Minibinder variants against an Aerococcus PTS EIIA protein

The target is the PTS EIIA type-2 domain-containing protein from an unclassified Aerococcus.

Target sequence: MEDEQIIIDKQNIIFNSDANSTAEVIRELADTLFECGHITDIEKFMDSVFEREREIPTSIGNGIAIPHGKSDVVLTSKISLAVLKKPIVWDGSDDEVKYIFLLAIKDGDQGDNHLRTLANLASRLMDDEFVEMLKGATNINELSFQ

Starting binder sequence: QDRDRKERLRRLERRFFARFNILKKILRILAIDFQRIVENADEEDREKYEEEYKEIRELMKEFIELLRKELKELKEELEQ

The predicted pose of the binder on its target:
């Protein structure tokens, strides 16, 4: 079985973000998705993300969180990434987070795309070499998702 | 040598449990997402999503087994 790839466009990566809160970093990433034409309504998309976050926080340890939202304002399912300058405490948890993978999921992409995208990301985030690459990067060009 | 081996073993165990804890949190997230998907799905689509979720869970279990095998092999190597 082949490892599934994570594809994150560089336009949707924020390296060395100054965000100080969960909401701030999620908005920064949503802004990039909007500017690229992947979502049509930032506030509605953010509402979907926080509705999901209220179920259980998506911090998973190792400095990583995987917030996500499924909404009809998502035109193209995408993963975006922020690397914070300084870790923040992820809302609703005791976890410090520095790496935020925000997933925009198109409504109508039911179980086939939604669950597989999360499973694929999860598989990569458990890979020591991938995480070491992520944590060792000092600029956006050192990030490799292949 | 004995001190170095013990320190390497502790490091390996910490890495294993860190990855295991990540997987546990991800499985909880997936379970929540699965629940929300099936609650909104037609009867026909529900069976499809249940089968897909089962497949994903089996893949995650296989990953756990690979991690356990890795840890066991490295522990045996360090005990030599």
């Amino acid at each position: 079985m082949e490892d599934e790839q994570i594809i994150i466009d560089k336009q949707n990566i924020i390296f060395n973000s100054d965000a100080n809160s969960t909401a701030e970093v999620i908005r920064e990433l949503a802004d990039t998705l909007f500017e690229c034409g992947h979502i049509t309504d930032i506030e509605k998309f953010m509402d979907s993300v926080f509705e999901r976050e209220r179920e259980i926080p998506t911090s998973i340890g190792n400095g990583i969180a995987i917030p996500h939202g499924k909404s009809d304002v998502v035109l193209t399912s995408k993963i975006s990434l922020a690397v914070l300058k300084k870790p923040i405490v992820w809302d609703g948890s005791d976890d410090e987070v520095k790496y935020i993978f925000l997933l925009a999921i198109k409504d109508g992409d039911q179980g086939d795309n939604h669950l597989r995208t999360l499973a694929n990301l999860a598989s990569r985030l458990m890979d020591d070499e991938f995480v070491e690459m992520l944590k060792g990067a000092t600029n956006i060009n050192e990030l490799s998702f292949q | 040598q004995d001190r170095d081996r013990k320190e390497r073993l502790r490091r390996l165990e910490r890495r294993f449990f860190a990855r295991f804890n990540i997987l546990k949190k991800i499985l909880r997230i997936l379970a929540i997402d699965f629940q929300r998907i099936v609650e909104n799905a037609d009867e026909e689509d529900r069976e499809k999503y249940e089968e897909e979720y089962k497949e994903i869970r089996e893949l995650m279990k296989e990953f756990i087994e690979l991690l356990r095998k890795e840890l066991k092999e490295l522990k045996e190597e360090l005990e030599q």

However plausible they look, all structures and binding effects described here are computed predictions, not measurements.

The first variant, R15M, leaves predicted binding essentially unchanged. Arg15, on the binder's first helix, forms a salt bridge with target Asp128, whereas the neutral methionine finds no lasting partner. That ion pair therefore seems to contribute little by itself, and the starting design remains the current lead.

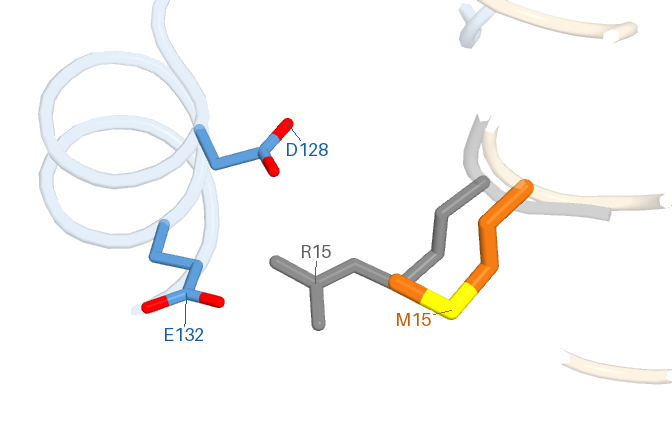
R15M near target Asp128 and Glu132, with the old side chain in gray, the new one in orange and target residues in blue. Throughout, dashed lines are the polar contacts of just the one model drawn; the description keeps to bonds found in a majority of the models.

E52H, on the second helix, is disfavored by the calculation and is not kept. Binder Glu52 pairs with target Arg116 but also lies near the like charge of target Asp112. Histidine rests against Asp112, and binder Tyr49 gains a hydrogen bond to the backbone of target Gly111. Losing the bridge to Arg116 may cost more than these contacts return in this background.

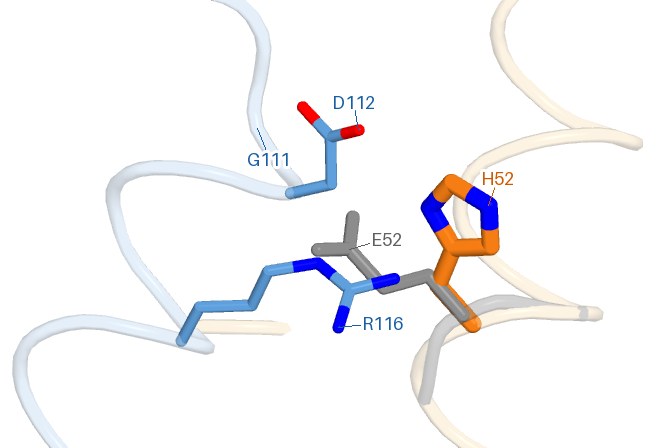
E52H beside target Gly111, Asp112 and Arg116.

L12R+R19M+Y49L performs about as well in silico as the current lead, which stays. Binder position 12 is out of contact with either side chain. Met19 exchanges a salt bridge with target Asp128 for nonpolar contact with target Met126. Leu49 gives up the tyrosine's contacts with target Gln110 and Gly111 and only grazes target Leu115. The effects could be individually small or could cancel.

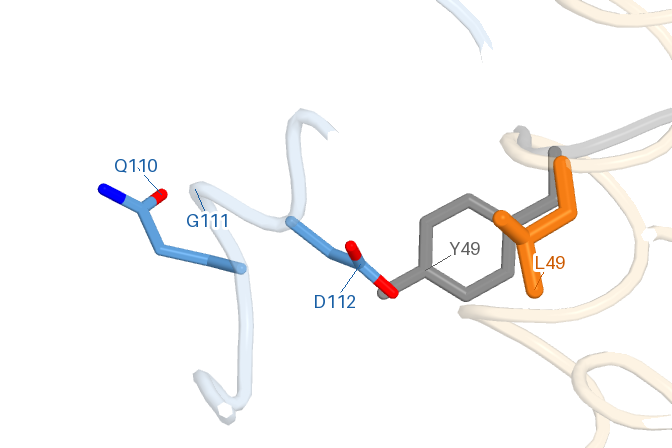
Y49L with target Gln110, Gly111 and Asp112.

With A18E+K25R+I37L+F63L, predicted binding is improved, and all four edits enter the current lead. Binder Arg25 keeps the lysine's contact with target Ile60 and its salt bridge to target Asp95, while adding a hydrogen bond to the backbone of target Ser59. Leu37 still meets target His114 and Leu115 and now reaches Lys70 too. Glu18 just brushes target Asn62, and Leu63 takes over the phenylalanine's contact with target Met126.

Elsewhere, binder Arg19 settles against Met126 and binder Lys48 hydrogen-bonds to target Gln110. Arginine's extra hydrogen-bond donors and leucine's different branching are both plausible sources of the gain, but no edit can be credited alone.

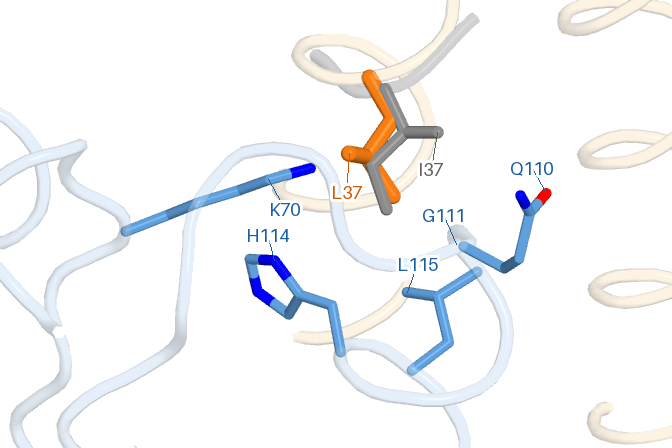
I37L among target Lys70, Gln110, Gly111, His114 and Leu115.

I29S+L30D+L37I+L59T produces a large predicted loss. The variant cannot be placed reliably on the target, so only the old contacts offer clues. In the current lead, binder Ile29 lies against target Thr58 and Ile66, and binder Leu30 against target Leu115 and Leu118. A small hydroxyl and a carboxylate are probably poor substitutes on this largely nonpolar surface. The reversal at binder position 37 and the replacement of Leu59, which only skims target Arg116, may also contribute.

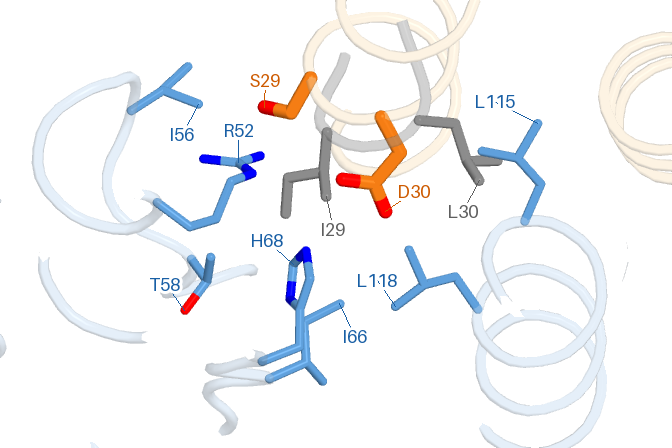
I29S and L30D overlaid on the earlier design's pose, with target Thr58, Ile66, Leu115 and Leu118.

R15N+I32H+R36Q+E52R underperforms in silico. Binder Gln36 loses the arginine's salt bridges to target Glu51 and Glu55, and Asn15 loses the bridge to target Asp128. His32 preserves the isoleucine's contacts and adds a hydrogen bond to target Glu55. Binder Arg52 pairs with target Asp112 but brings positive charge near target Arg116, which loses its contacts with binder Glu55 and Ile56. On balance, the charges appear less well matched.

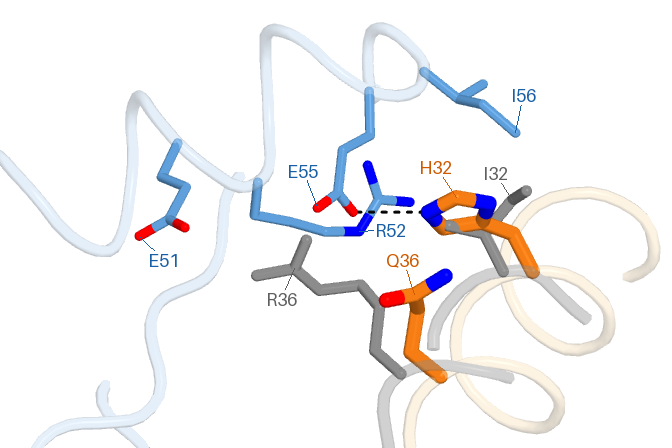
I32H and R36Q facing target Glu51, Arg52, Glu55 and Ile56.

K48R makes no appreciable difference to predicted binding and is not adopted. Binder Lys48 hydrogen-bonds to target Gln110, whereas arginine holds no steady contact. Meanwhile, binder Met60 and Leu63 pick up contacts with target Ala122 and Ser123, respectively. The bond to Gln110 looks either dispensable or easily offset.

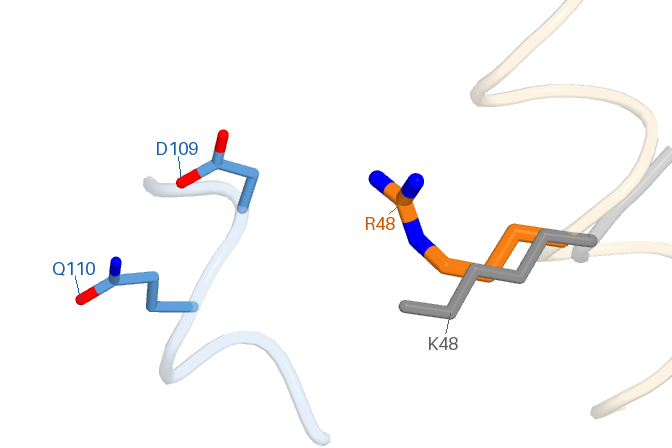
K48R near target Asp109 and Gln110.

Predicted binding is reduced by R15M+N21P+M60L. Binder Met15 touches target Asp128 without the former charge pairing, Pro21 loses a marginal contact with target Ile60, and Leu60 no longer reaches target Ala119. Binder Ile22 also parts from target Met126, although Arg19 gains target Val131. Because R15M alone is neutral in the starting design, suspicion falls on the other edits. Proline lacks the backbone NH that a helix needs and could distort this stretch.

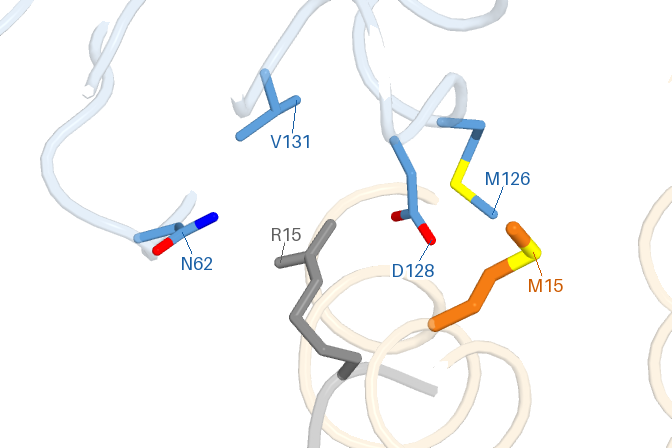
R15M with target Asn62, Met126, Asp128 and Val131.

R19L+L30F+L37A is strongly disfavored by the calculation. Binder Phe30 retains target Leu115 and Leu118 and extends to Ala119. However, Leu19 surrenders the arginine's bonds to target Asp128 and the Met126 backbone, and Ala37 keeps only a faint touch on target His114. Binder Asp33 also loses its hydrogen bond to that histidine. The larger ring may disturb the fit while alanine leaves a gap, though these effects cannot be separated.

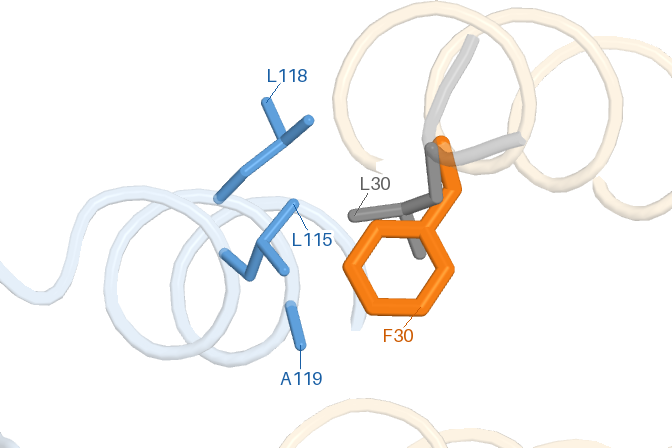
L30F against target Leu115, Leu118 and Ala119.

I26T gives a predicted gain and joins the current lead. Binder Ile26 touches target Ile60 and Ala122, while the smaller threonine keeps only Ala122. One helical turn away, binder Ile22 now reaches target Leu125. Binder Arg36 loses close packing with target Glu55, though their salt bridge survives, and Lys48 loses its bond to target Gln110. Here the gain belongs to a single edit, perhaps because a smaller beta-branched residue lets the neighboring side chains seat better.

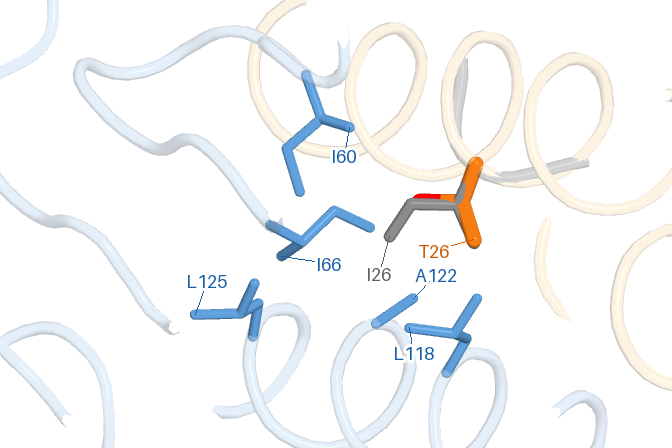
I26T amid target Ile60, Ile66, Leu118, Ala122 and Leu125.

E18P+L30Y+K48E sharply reduces predicted binding, for reasons the contacts do not reveal. Binder Pro18 still meets target Asn62, Tyr30 still meets target Leu115 and Leu118, and position 48 is out of contact before and after. Binder Ile56 shifts from target Leu115 to Ala119. Helix strain from proline and crowding by tyrosine are both reasonable suspects.

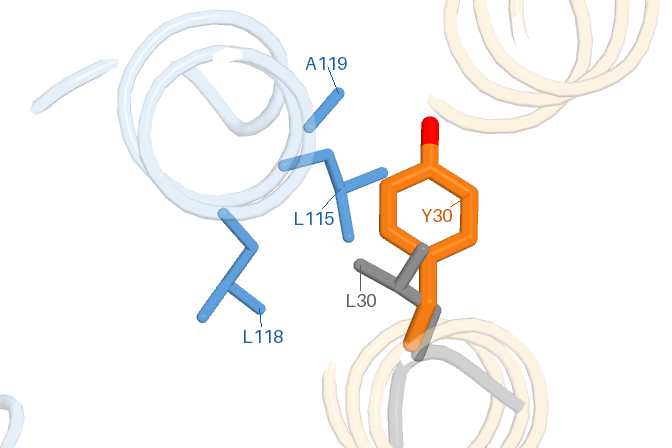
L30Y with target Leu115, Leu118 and Ala119.

E18L+R19A+L23R+R36M underperforms by a wide margin in silico. Binder Leu18 and Ala19 lose touch with target Asn62 and Met126, respectively, and Arg23 sets a charged side chain against that nonpolar methionine. Met36 stays beside target Arg52 but cannot form salt bridges with target Glu51 and Glu55. Binder Ile22 also loses target Leu125. The variant probably weakens both the hydrophobic patch and the charge pairing along the first helix.

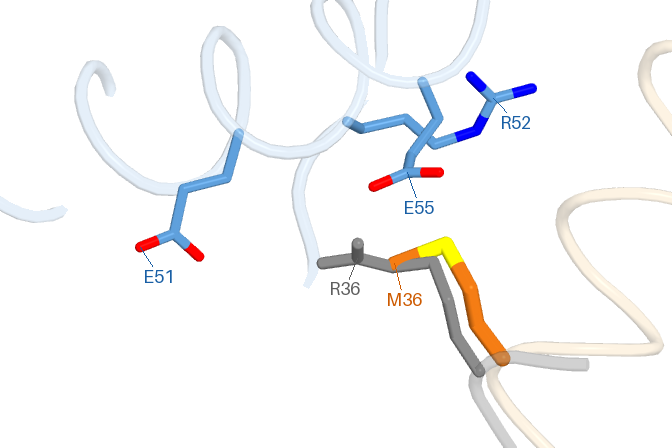
R36M beside target Glu51, Arg52 and Glu55.

For R15M+I22Y+D33Q+L63H, the result is a large predicted loss. Binder Gln33 keeps hydrogen bonds to target His68 and His114 but loses the aspartate's salt bridge to target Arg52, suggesting that charge matters here. Tyr22 adds a hydrogen bond to the backbone of target Ala122, yet may be too bulky for the site. Met15 drops the bridge to target Asp128, and His63 contacts target Met126 in place of Ser123. The blame could be shared among these edits.

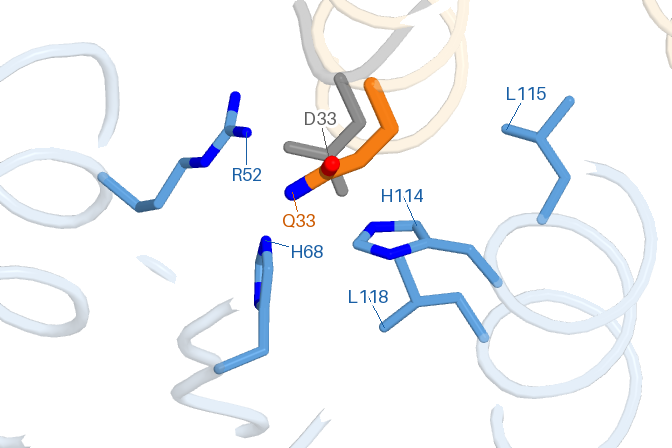
D33Q among target Arg52, His68, His114, Leu115 and Leu118.

The calculation heavily disfavors I22W+D33T+F34L+Y49F and yields no trustworthy arrangement of the complex. In the current lead, binder Ile22 nestles among target Ile60, Ala122, Leu125 and Met126, where tryptophan may not fit. Threonine lacks the charge with which binder Asp33 engages target Arg52 beside the two histidines. Binder Phe34 and Tyr49 have little or no target contact at this stage, making their edits less obvious causes.

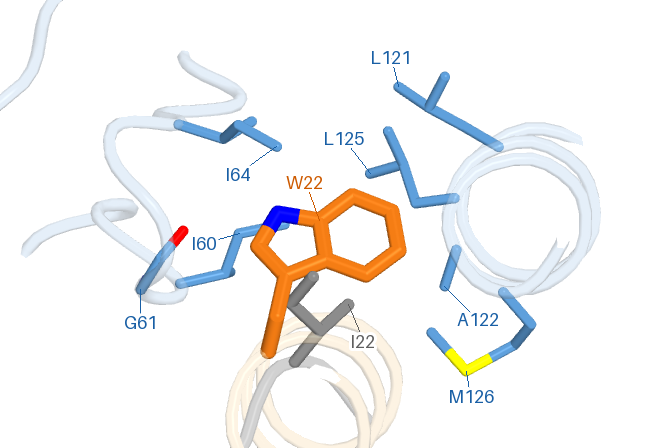
I22W overlaid on the earlier design's pose, with target Ile60, Ala122, Leu125 and Met126.

L23S+I29V+R36S greatly reduces predicted binding, again without a dependable model of the complex. Each edit shortens a binder side chain at the interface: Leu23 covers target Met126, Ile29 sits against target Thr58 and Ile66, and Arg36 pairs with target Glu51 and Glu55. Trimming all three likely removes too much support, but whether valine alone is tolerated remains open.

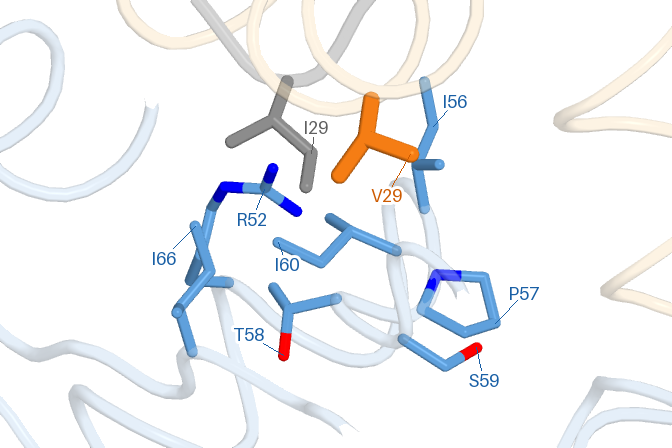
I29V near target Arg52, Ile56, Thr58 and Ile66.

R19M+E52H+L59E outperforms the current lead in silico and replaces it. Binder Met19 maintains contact with target Met126, and His52 hydrogen-bonds to target Asp112. Glu59, replacing a leucine with no steady partner, touches target Met1 and forms a salt bridge with target Arg116, while binder Glu55 loses its own bridge to that residue. Binder Arg15 gains a hydrogen bond to the backbone of target Leu125, and binder Leu37 and Leu67 reach target Asp112 and Met126, respectively.

E52H alone is disfavored in the starting design, so context seems to matter. Glu59 may satisfy target Arg116 and leave binder position 52 free to engage Asp112, although no variant isolates that pairing.

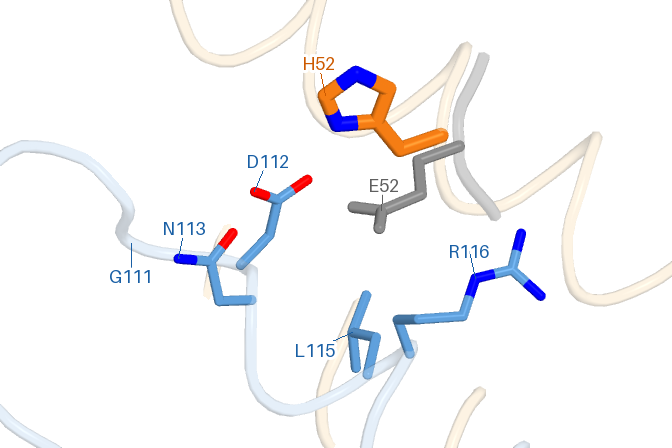
E52H with target Gly111, Asp112, Asn113, Leu115 and Arg116.

This last variant is the best design overall and carries A18E+R19M+K25R+I26T+I37L+E52H+L59E+F63L. Its predicted binding is far better than that of the starting design, and its interface is modelled with confidence.

Final binder sequence: QDRDRKERLRRLERRFFEMFNILKRTLRILAIDFQRLVENADEEDREKYEEHYKEIREEMKELIELLRKELKELKEELEQ

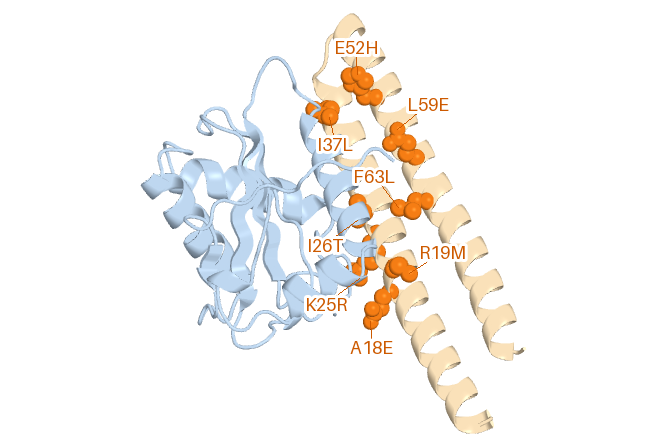
The whole final complex, with the target in pale blue, the binder in pale orange and side chains that differ from the start as orange spheres.

The predictions favor a binder whose first helix presents medium-sized aliphatic side chains. Binder Ile22 and Leu23, with Met19 alongside, cover the target patch around Ala122, Leu125 and Met126. Ile29 meets target Thr58 and Ile66, while Leu30 and Leu37 flank target Leu115. At binder position 26, the smaller threonine is preferred to isoleucine, the only gain traced to a single edit.

Around this core, the favored designs match the target's charges. Binder Asp33 faces target Arg52, His68 and His114, Arg36 faces target Glu51 and Glu55, and Arg25 faces target Asp95. On the second helix, the best combination offers His52 to target Asp112 and Glu59 to target Arg116. Binder positions 15 and 48 tolerate the single edits tried there.

The predicted losses argue against proline within the first helix, aromatic residues at binder positions 22 and 30, polar or charged residues at 23, 29 and 30, and removal of the charge at 33 or 36. Each of these warnings comes from variants with several edits, so the individual costs remain uncertain.